Engineer: What surface does this minibinder cover? The target is a bacterial DUF1214 domain-containing protein, possibly just one domain of it.

Target sequence: MKRAVVAAFGWPANQERDAVYPNTEKDSTGQKLSGANKYTLTFAKDATPPVNGFWSFTMYMIDQGWWFVPNPLNRFTVSMRDNPKFNPDGSLTLYFRNESPGADKESNWLPAPKGDFVLMLRMYWPKDTAPSIIDGSWKVPQVIKVGS

Starting binder: DDREKIREFMRYDRELLRMLRNAAELSEEAVRAIYRAMLNLIDQIDDEGLRLFLRIMAEETYEVVMDAINQ

Modelled complex:
């Protein structure tokens, strides 16, 4: 079921101009993403996902038979609509973890389940001139494990 | 296997975004009709977790487009 669904998100190349859905099950060291750990992903200054529409992170569980990730905030996405706070240097750090990273970072937090998960970035109407995910001149930053 | 229903859902999701791109054709009634069609497809999905996941996607796209209409 989940493999067939993931394949459906990867539609034909002539439709890449409408939406692209890069995803990962692994951190920067090749280890599985798990809610037992704390992760960040940082977009460098002026390097948030290059889209004309919008972008949004969501996640789903691998081994629980559920796509849905229950959490007390009822929060299943993180995007610019959450008004995330930029770092003083203009970069943007997002937090993927089970426990809150603190009240001052809550707008940047997508709560993770305690089990293994897949992290998905949805990019709607991606730009087709550099920097762009379409030609590879822009790439999704790696997910960095910063603690347990 | 719900693969074809998911593909049709994704077409509607992209149609909402195309309406956003073509602001002169942006219609609240059309957006609501597309959203209702997406919810109907979701209701035909056997897997409960997948239904919720697709609903989250549909709601976010709908909200983005409706916010643009109300501006």

Analyst: Binder helices 1 and 3 cover an aromatic-rich surface including target Phe9, Phe54, Phe68 and Tyr124, with charges at Asp18, Arg81 and Arg122. All structures and binding outcomes here are computed, not measured. Each round mutates the parent, the best design so far. Mutated residues belong to the binder, and their contact partners to the target.

Engineer: What comes of p.Asp13Glu, p.Arg14Ile, p.Thr61His and p.Val64His?

Analyst: In helix 1, Asp13 hydrogen-bonds to target Tyr124 and Arg14 touches Asp18. In helix 3, Val64 meets Phe54, which Thr61 only grazes. The modelled interface improves, and all four carry forward. Glu13 bonds to both Tyr21 and Tyr124, His61 rests against Phe54 and Tyr124, and Ile14 and His64 keep the old partners. Longer reach may help, though no mutation is isolated.

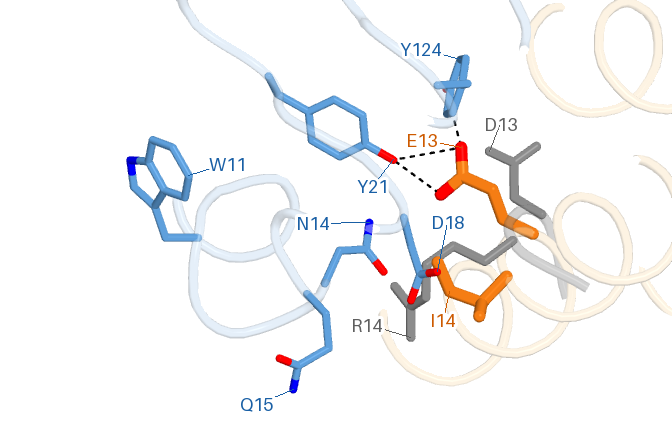
Mutations p.Asp13Glu and p.Arg14Ile (old side chains gray, new orange) with target Asp18, Tyr21 and Tyr124 (blue). Only one of the repeated predictions is pictured each time, with dashes for its possible hydrogen bonds; the text follows the consensus of the predictions, so the two can differ.

Engineer: And p.Glu48Ala with p.Glu63Lys, in helix 3?

Analyst: Glu48 has no lasting partner, while Glu63 forms a salt bridge with target Arg81. The pair scores below the parent. Ala48 stays unengaged and Lys63 hardly reaches Arg81, so the charge reversal is the likelier cause.

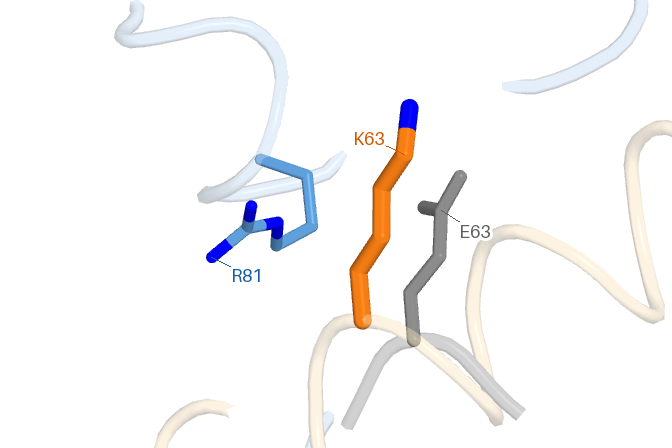
Mutation p.Glu63Lys beside target Arg81.

Engineer: What about p.Met10Gln with p.Glu60Asp?

Analyst: Met10, in helix 1, touches target Phe9. Glu60, in helix 3, contacts Phe54 and Thr77, bonds to Ser56 and pairs with Arg122. This is a predicted gain, and both are kept. Gln10 adds hydrogen bonds to the backbone of Ala8 and Phe9, while Asp60 retains every partner except Phe54. Either the new bonds or a neater fit of the shorter acid could be responsible.

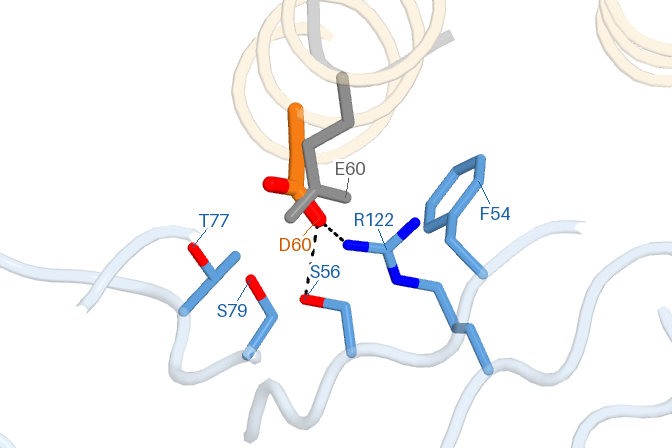
Mutation p.Glu60Asp among target Phe54, Ser56, Thr77 and Arg122.

Engineer: How do p.Gln10Leu and p.Arg21Val fare?

Analyst: Gln10 makes those backbone bonds. Arg21, in helix 1, pairs with target Asp18, lies against Trp125 and bonds to the Arg17 backbone. The modelled interface deteriorates. Leu10 touches Tyr21 instead, and Val21 keeps only Trp125. Neither side chain can make polar bonds, a loss that new salt bridges elsewhere apparently fail to offset.

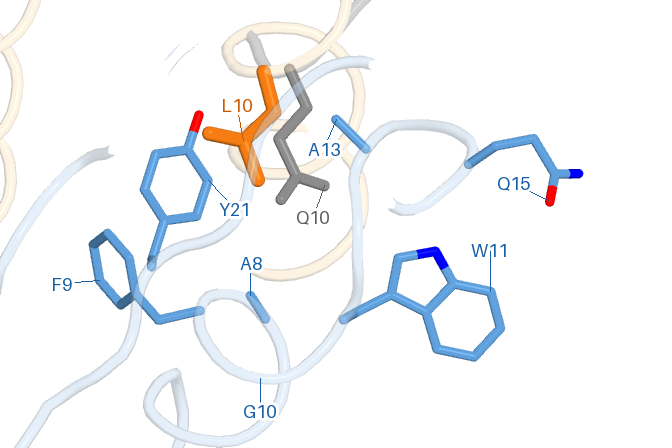
Mutation p.Gln10Leu near target Ala8, Phe9 and Tyr21.

Engineer: What does p.Ile56Trp do?

Analyst: Ile56, in helix 3, nestles against target Phe68 and Phe76. The mutation is predicted to destabilize the complex greatly. Tryptophan touches the same rings, but binder Met57 loses target Tyr21. The bulky indole probably fits poorly and disturbs neighboring packing.

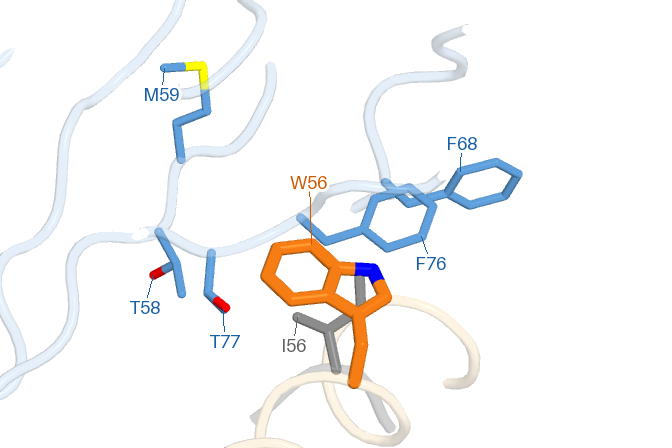
Mutation p.Ile56Trp with target Phe68 and Phe76.

Engineer: And p.His64Val?

Analyst: His64 now contacts target Phe54 and Arg81 and hydrogen-bonds to Ser79. The reversion scores far below the parent. Valine keeps only Phe54. Since it comes alone, this mutation suggests that histidine's reach and polar ring matter here.

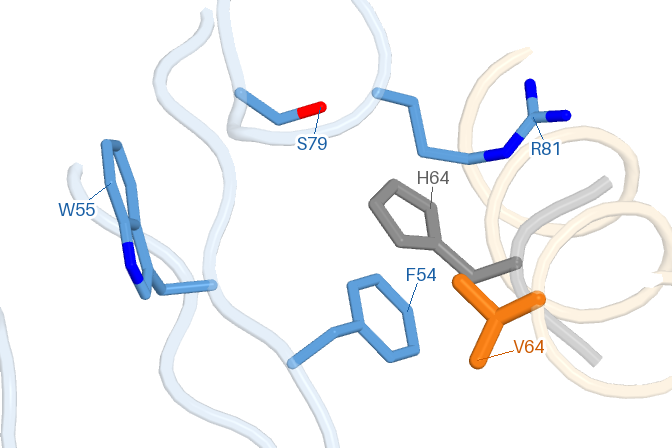
Mutation p.His64Val with target Phe54, Ser79 and Arg81.

Engineer: What happens with p.Arg21Lys?

Analyst: Arg21 engages target Arg17, Asp18 and Trp125. The prediction is about level, so the parent stays. Lysine preserves the Asp18 salt bridge and the Trp125 contact, suggesting that the lost bond to the Arg17 backbone is dispensable.

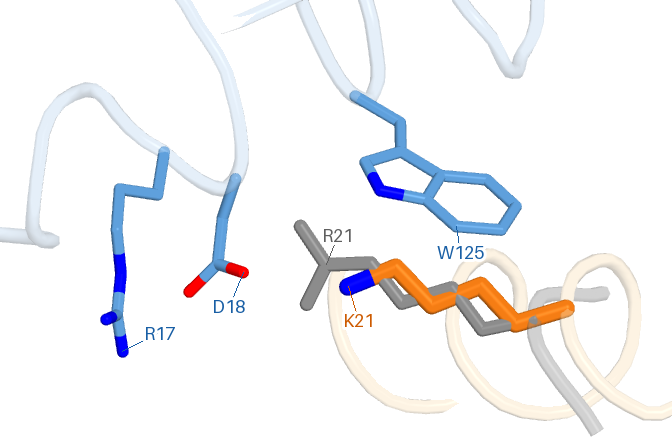
Mutation p.Arg21Lys with target Arg17, Asp18 and Trp125.

Engineer: How about p.Gln10Lys, p.Arg21Met, p.Leu50Ile and p.His64Ile?

Analyst: Gln10, Arg21 and His64 make the polar bonds already described, and Leu50, in helix 3, touches target Val5 and Trp66. The predicted loss is large. Lys10 only brushes Trp11, Met21 loses Asp18, Ile50 has no stable partner, and Ile64 cannot bond to Ser79. Removing several polar anchors probably hurts, but the effects cannot be separated.

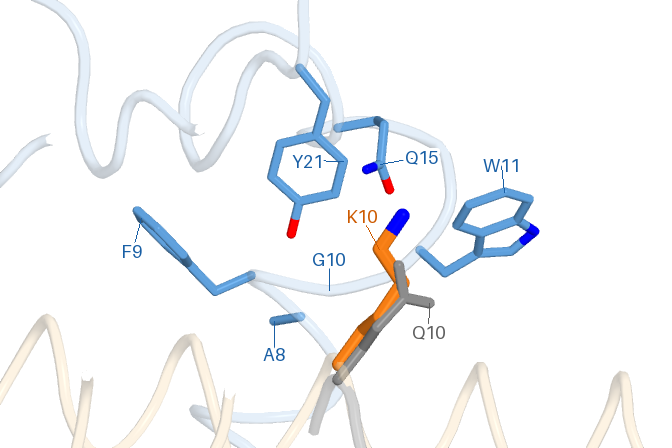
Mutation p.Gln10Lys near target Ala8, Phe9 and Trp11.

Engineer: And the round with p.Arg21Thr and p.Glu48Ser?

Analyst: Arg21 holds its salt bridge to target Asp18, while Glu48 skims Trp67. This variant is less likely to bind, by the model. Thr21 retains only Trp125, and Ser48 is unengaged. The missing positive charge at 21 is a plausible reason, given that lysine is tolerated.

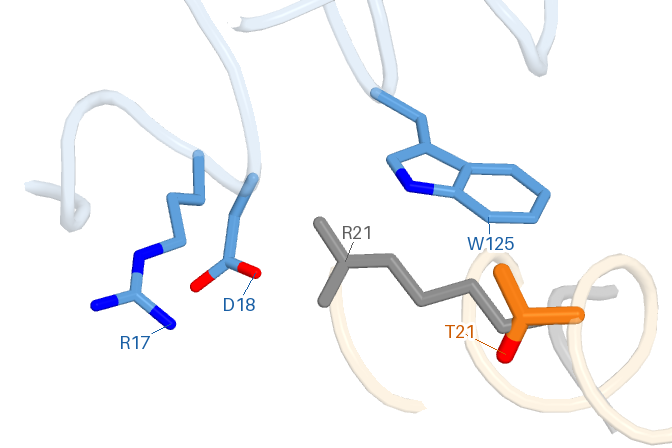
Mutation p.Arg21Thr with target Arg17, Asp18 and Trp125.

Engineer: What follows from p.Phe53Asp and p.His61Asp?

Analyst: Phe53, in helix 3, sits among target Phe9, Thr58, Tyr60, Trp66, Phe68 and Met120, and His61 leans on Phe54 and Tyr124. The variant scores far below the parent. The model cannot place it reliably, so its contacts are unknown. Burying acids against largely hydrophobic surfaces is probably costly.

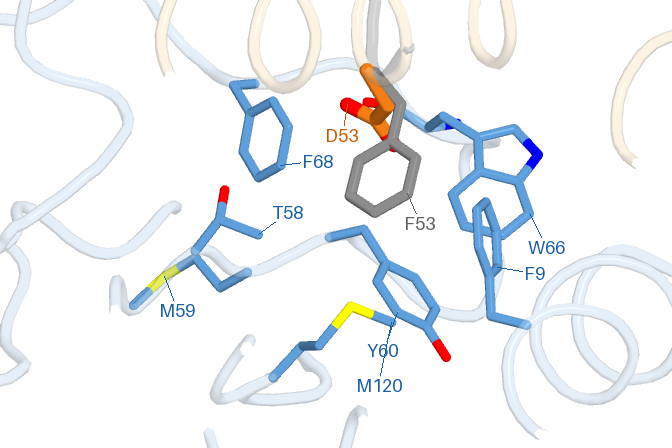
Mutation p.Phe53Asp, overlaid on the parent's pose, with target Phe9, Tyr60, Phe68 and Met120.

Engineer: What of p.Leu20Lys, p.Gly49Ile, p.Phe53Leu and p.His61Val?

Analyst: Leu20, in helix 1, grazes target Gly53, and Gly49, in helix 3, grazes Trp66 and Trp67. Phe53 and His61 occupy their aromatic patches. The modelled interface deteriorates. Lys20 stays peripheral, Ile49 reaches Trp67 and Val61 keeps histidine's partners, but Leu53 holds only Tyr60. Leucine may underfill the pocket, although the other mutations could contribute.

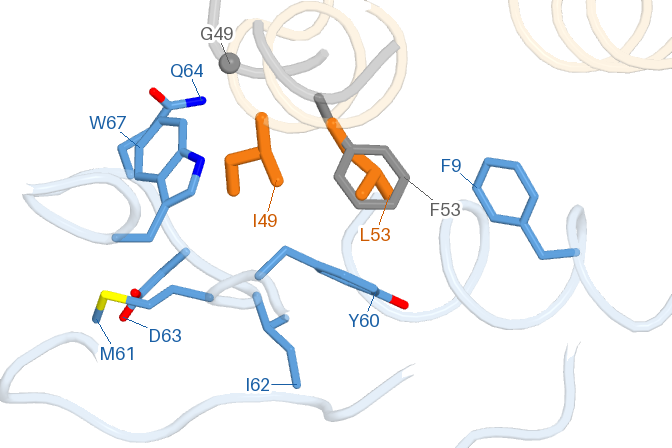
Mutations p.Phe53Leu and p.Gly49Ile with target Phe9, Tyr60 and Trp67.

Engineer: And p.Glu13Ala, p.Gly49Ala, p.Phe53Lys and p.Asp67His?

Analyst: Glu13 bonds to target Tyr21 and Tyr124, Gly49 is marginal, Phe53 fills its pocket, and Asp67, in helix 3, pairs with Arg81. Binding is much less likely, by the model. No dependable placement emerges. A charge in the pocket and the removal of both acids are all plausible causes.

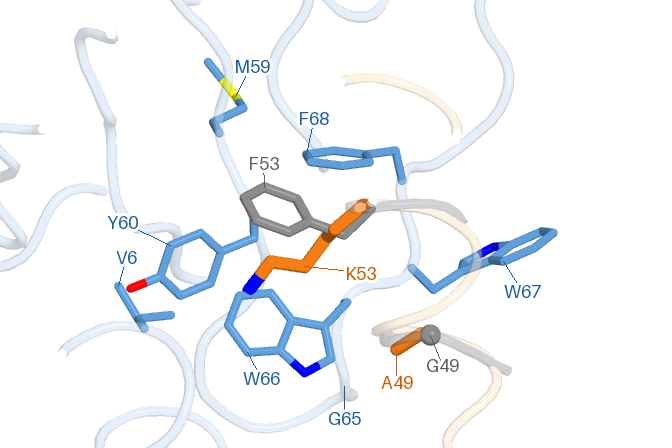
Mutations p.Phe53Lys and p.Gly49Ala, overlaid on the parent's pose, with target Tyr60, Trp66, Trp67 and Phe68.

Engineer: How does p.Leu17Val fare?

Analyst: Leu17, in helix 1, touches target Asp18, Tyr124 and Trp125. The mutation is predicted to stabilize the complex and joins the parent. Valine keeps the same partners, while binder Arg21 loses its bond to the Arg17 backbone. These contacts do not explain the gain.

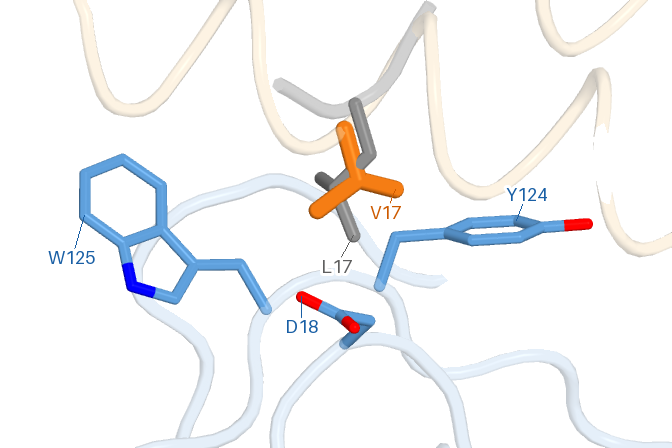
Mutation p.Leu17Val with target Asp18, Tyr124 and Trp125.

Engineer: What about p.Asp47Asn with p.His64Val?

Analyst: Asp47, in a loop, hydrogen-bonds to target Trp67, and His64 engages Phe54, Ser79 and Arg81. The result is a predicted loss. The binder shifts, Asn47 touches Trp66 instead, and Val64 again keeps only Phe54. The earlier reversion suggests that losing histidine could suffice.

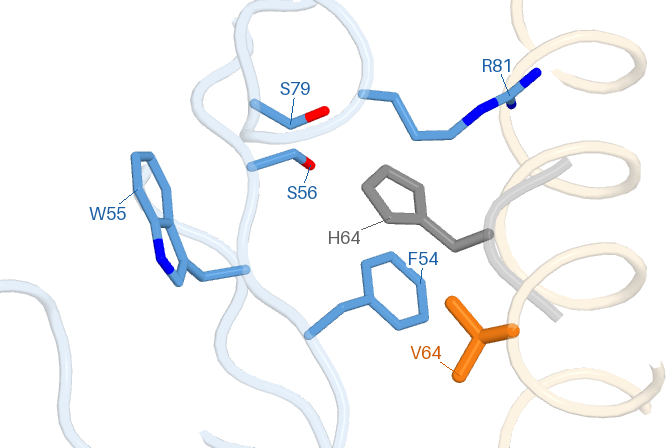
Mutation p.His64Val near target Phe54, Ser56, Ser79 and Arg81.

Engineer: And p.Glu13Tyr?

Analyst: Glu13 hydrogen-bonds to target Tyr21 and Tyr124. Tyrosine scores below it. Only the Tyr124 bond survives, and binder Val17 loses Trp125. A flexible carboxylate probably bridges the hydroxyls better than a rigid ring does.

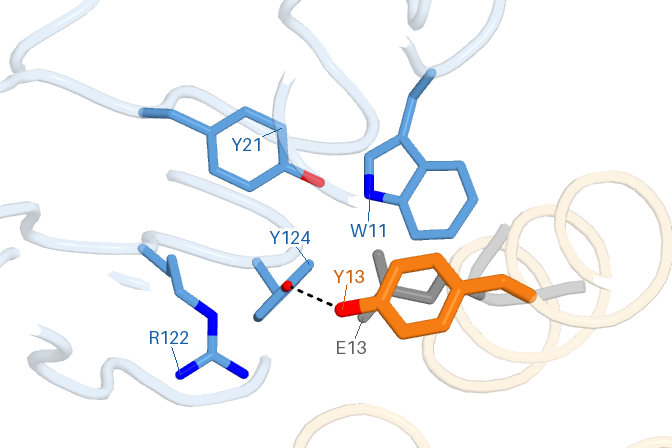
Mutation p.Glu13Tyr with target Tyr21, Arg122 and Tyr124.

Engineer: What comes of p.Ile6Val, p.Gln10Met, p.Asp60Glu and p.His61Ser?

Analyst: Ile6, in helix 1, touches target Val5 and Phe9, and Gln10 now simply rests on Phe9. Asp60 engages Ser56, Thr77 and Arg122, while His61 covers Phe54 and Tyr124. The modelled interface deteriorates sharply. The binder shifts, Val6 and Ser61 largely disengage, Met10 moves to Trp11 and Tyr21, and binder Phe53 loses Phe9 and Met120. Glu60 adds hydrogen bonds, but the lost packing seems to outweigh them.

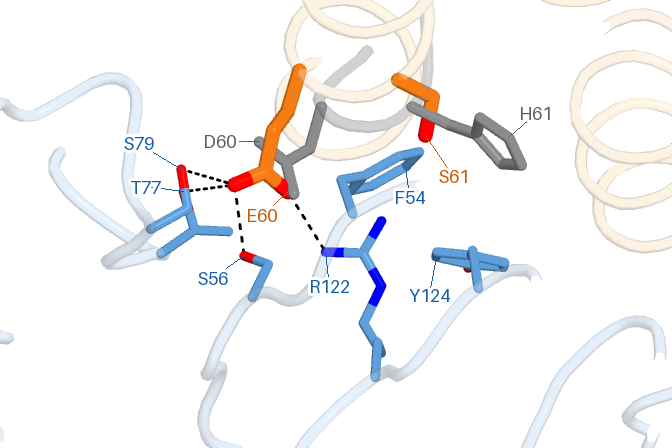
Mutations p.Asp60Glu and p.His61Ser with target Phe54, Ser56, Thr77, Arg122 and Tyr124.

Engineer: What does p.Leu52Phe do?

Analyst: Leu52, in helix 3, lies against target Phe68. The variant scores about the same and is not kept. Phe52 adds Phe76, but binder Phe53 loses target Phe9, perhaps an even trade.

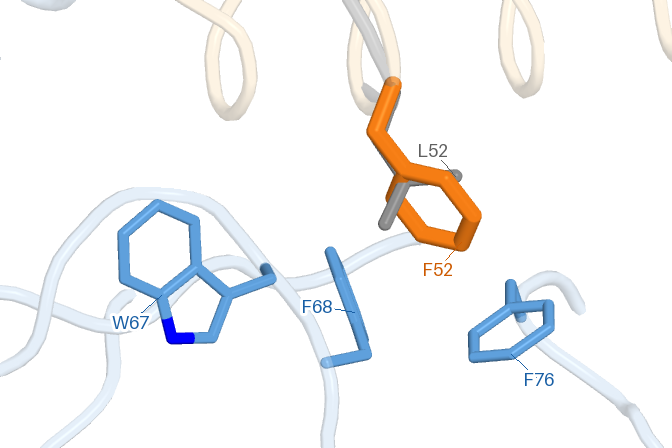
Mutation p.Leu52Phe with target Trp67, Phe68 and Phe76.

Engineer: And p.Met19Leu?

Analyst: Met19, in helix 1, has no persistent partner. The prediction is essentially unchanged, and the parent stays. Leucine is equally unengaged, which probably explains the result.

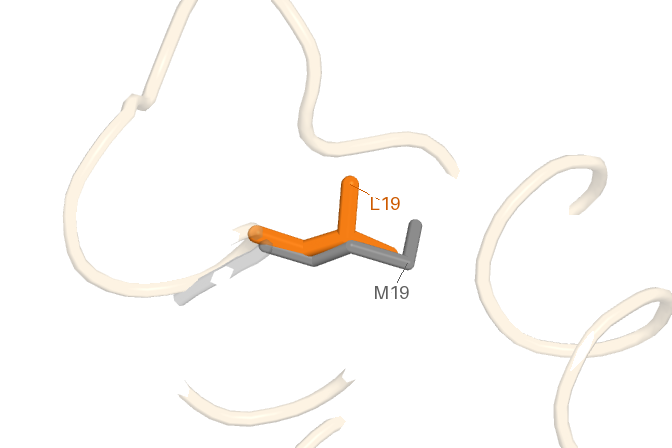
Mutation p.Met19Leu, with no target residue near enough to draw.

Engineer: Which design comes out best?

Analyst: The one carrying p.Met10Gln, p.Asp13Glu, p.Arg14Ile, p.Leu17Val, p.Glu60Asp, p.Thr61His and p.Val64His. It scores far above the start, with a confidently predicted interface.

Final binder: DDREKIREFQRYEIELVRMLRNAAELSEEAVRAIYRAMLNLIDQIDDEGLRLFLRIMAEDHYEHVMDAINQ

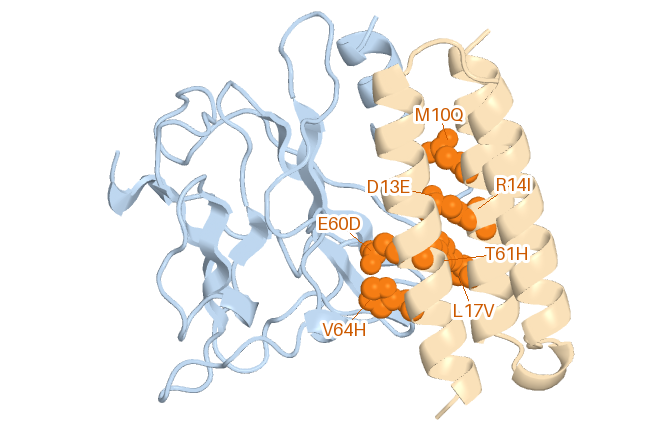
The final complex, with the target pale blue, the binder pale orange and side chains that differ from the start as orange spheres.

Engineer: So what does this target want from a binder?

Analyst: The predictions favor well-fitted hydrophobic side chains flanked by specific polar contacts. On helix 3, that means Phe53 in the pocket around target Phe9, Tyr60 and Met120, and a moderately sized Ile56 against Phe68 and Phe76. Acids at binder positions 60, 63 and 67 meet target Arg122 and Arg81. His61 and His64 cover target Phe54, with His64 also bonding to Ser79.

On helix 1, they favor Glu13 bridging target Tyr21 and Tyr124, a compact Val17, and arginine or lysine at 21 for Asp18. Gln10, Ile14, Asp60 and His61 belong to favored combinations, but their separate contributions are unresolved, and the case for Phe53 also rests on combined mutations.

The predictions argue against tryptophan at binder position 56, valine at 64 and tyrosine at 13. With less certainty about the cause, they also disfavor a charged or smaller residue at 53, a neutral one at 21, and a positive charge facing target Arg81.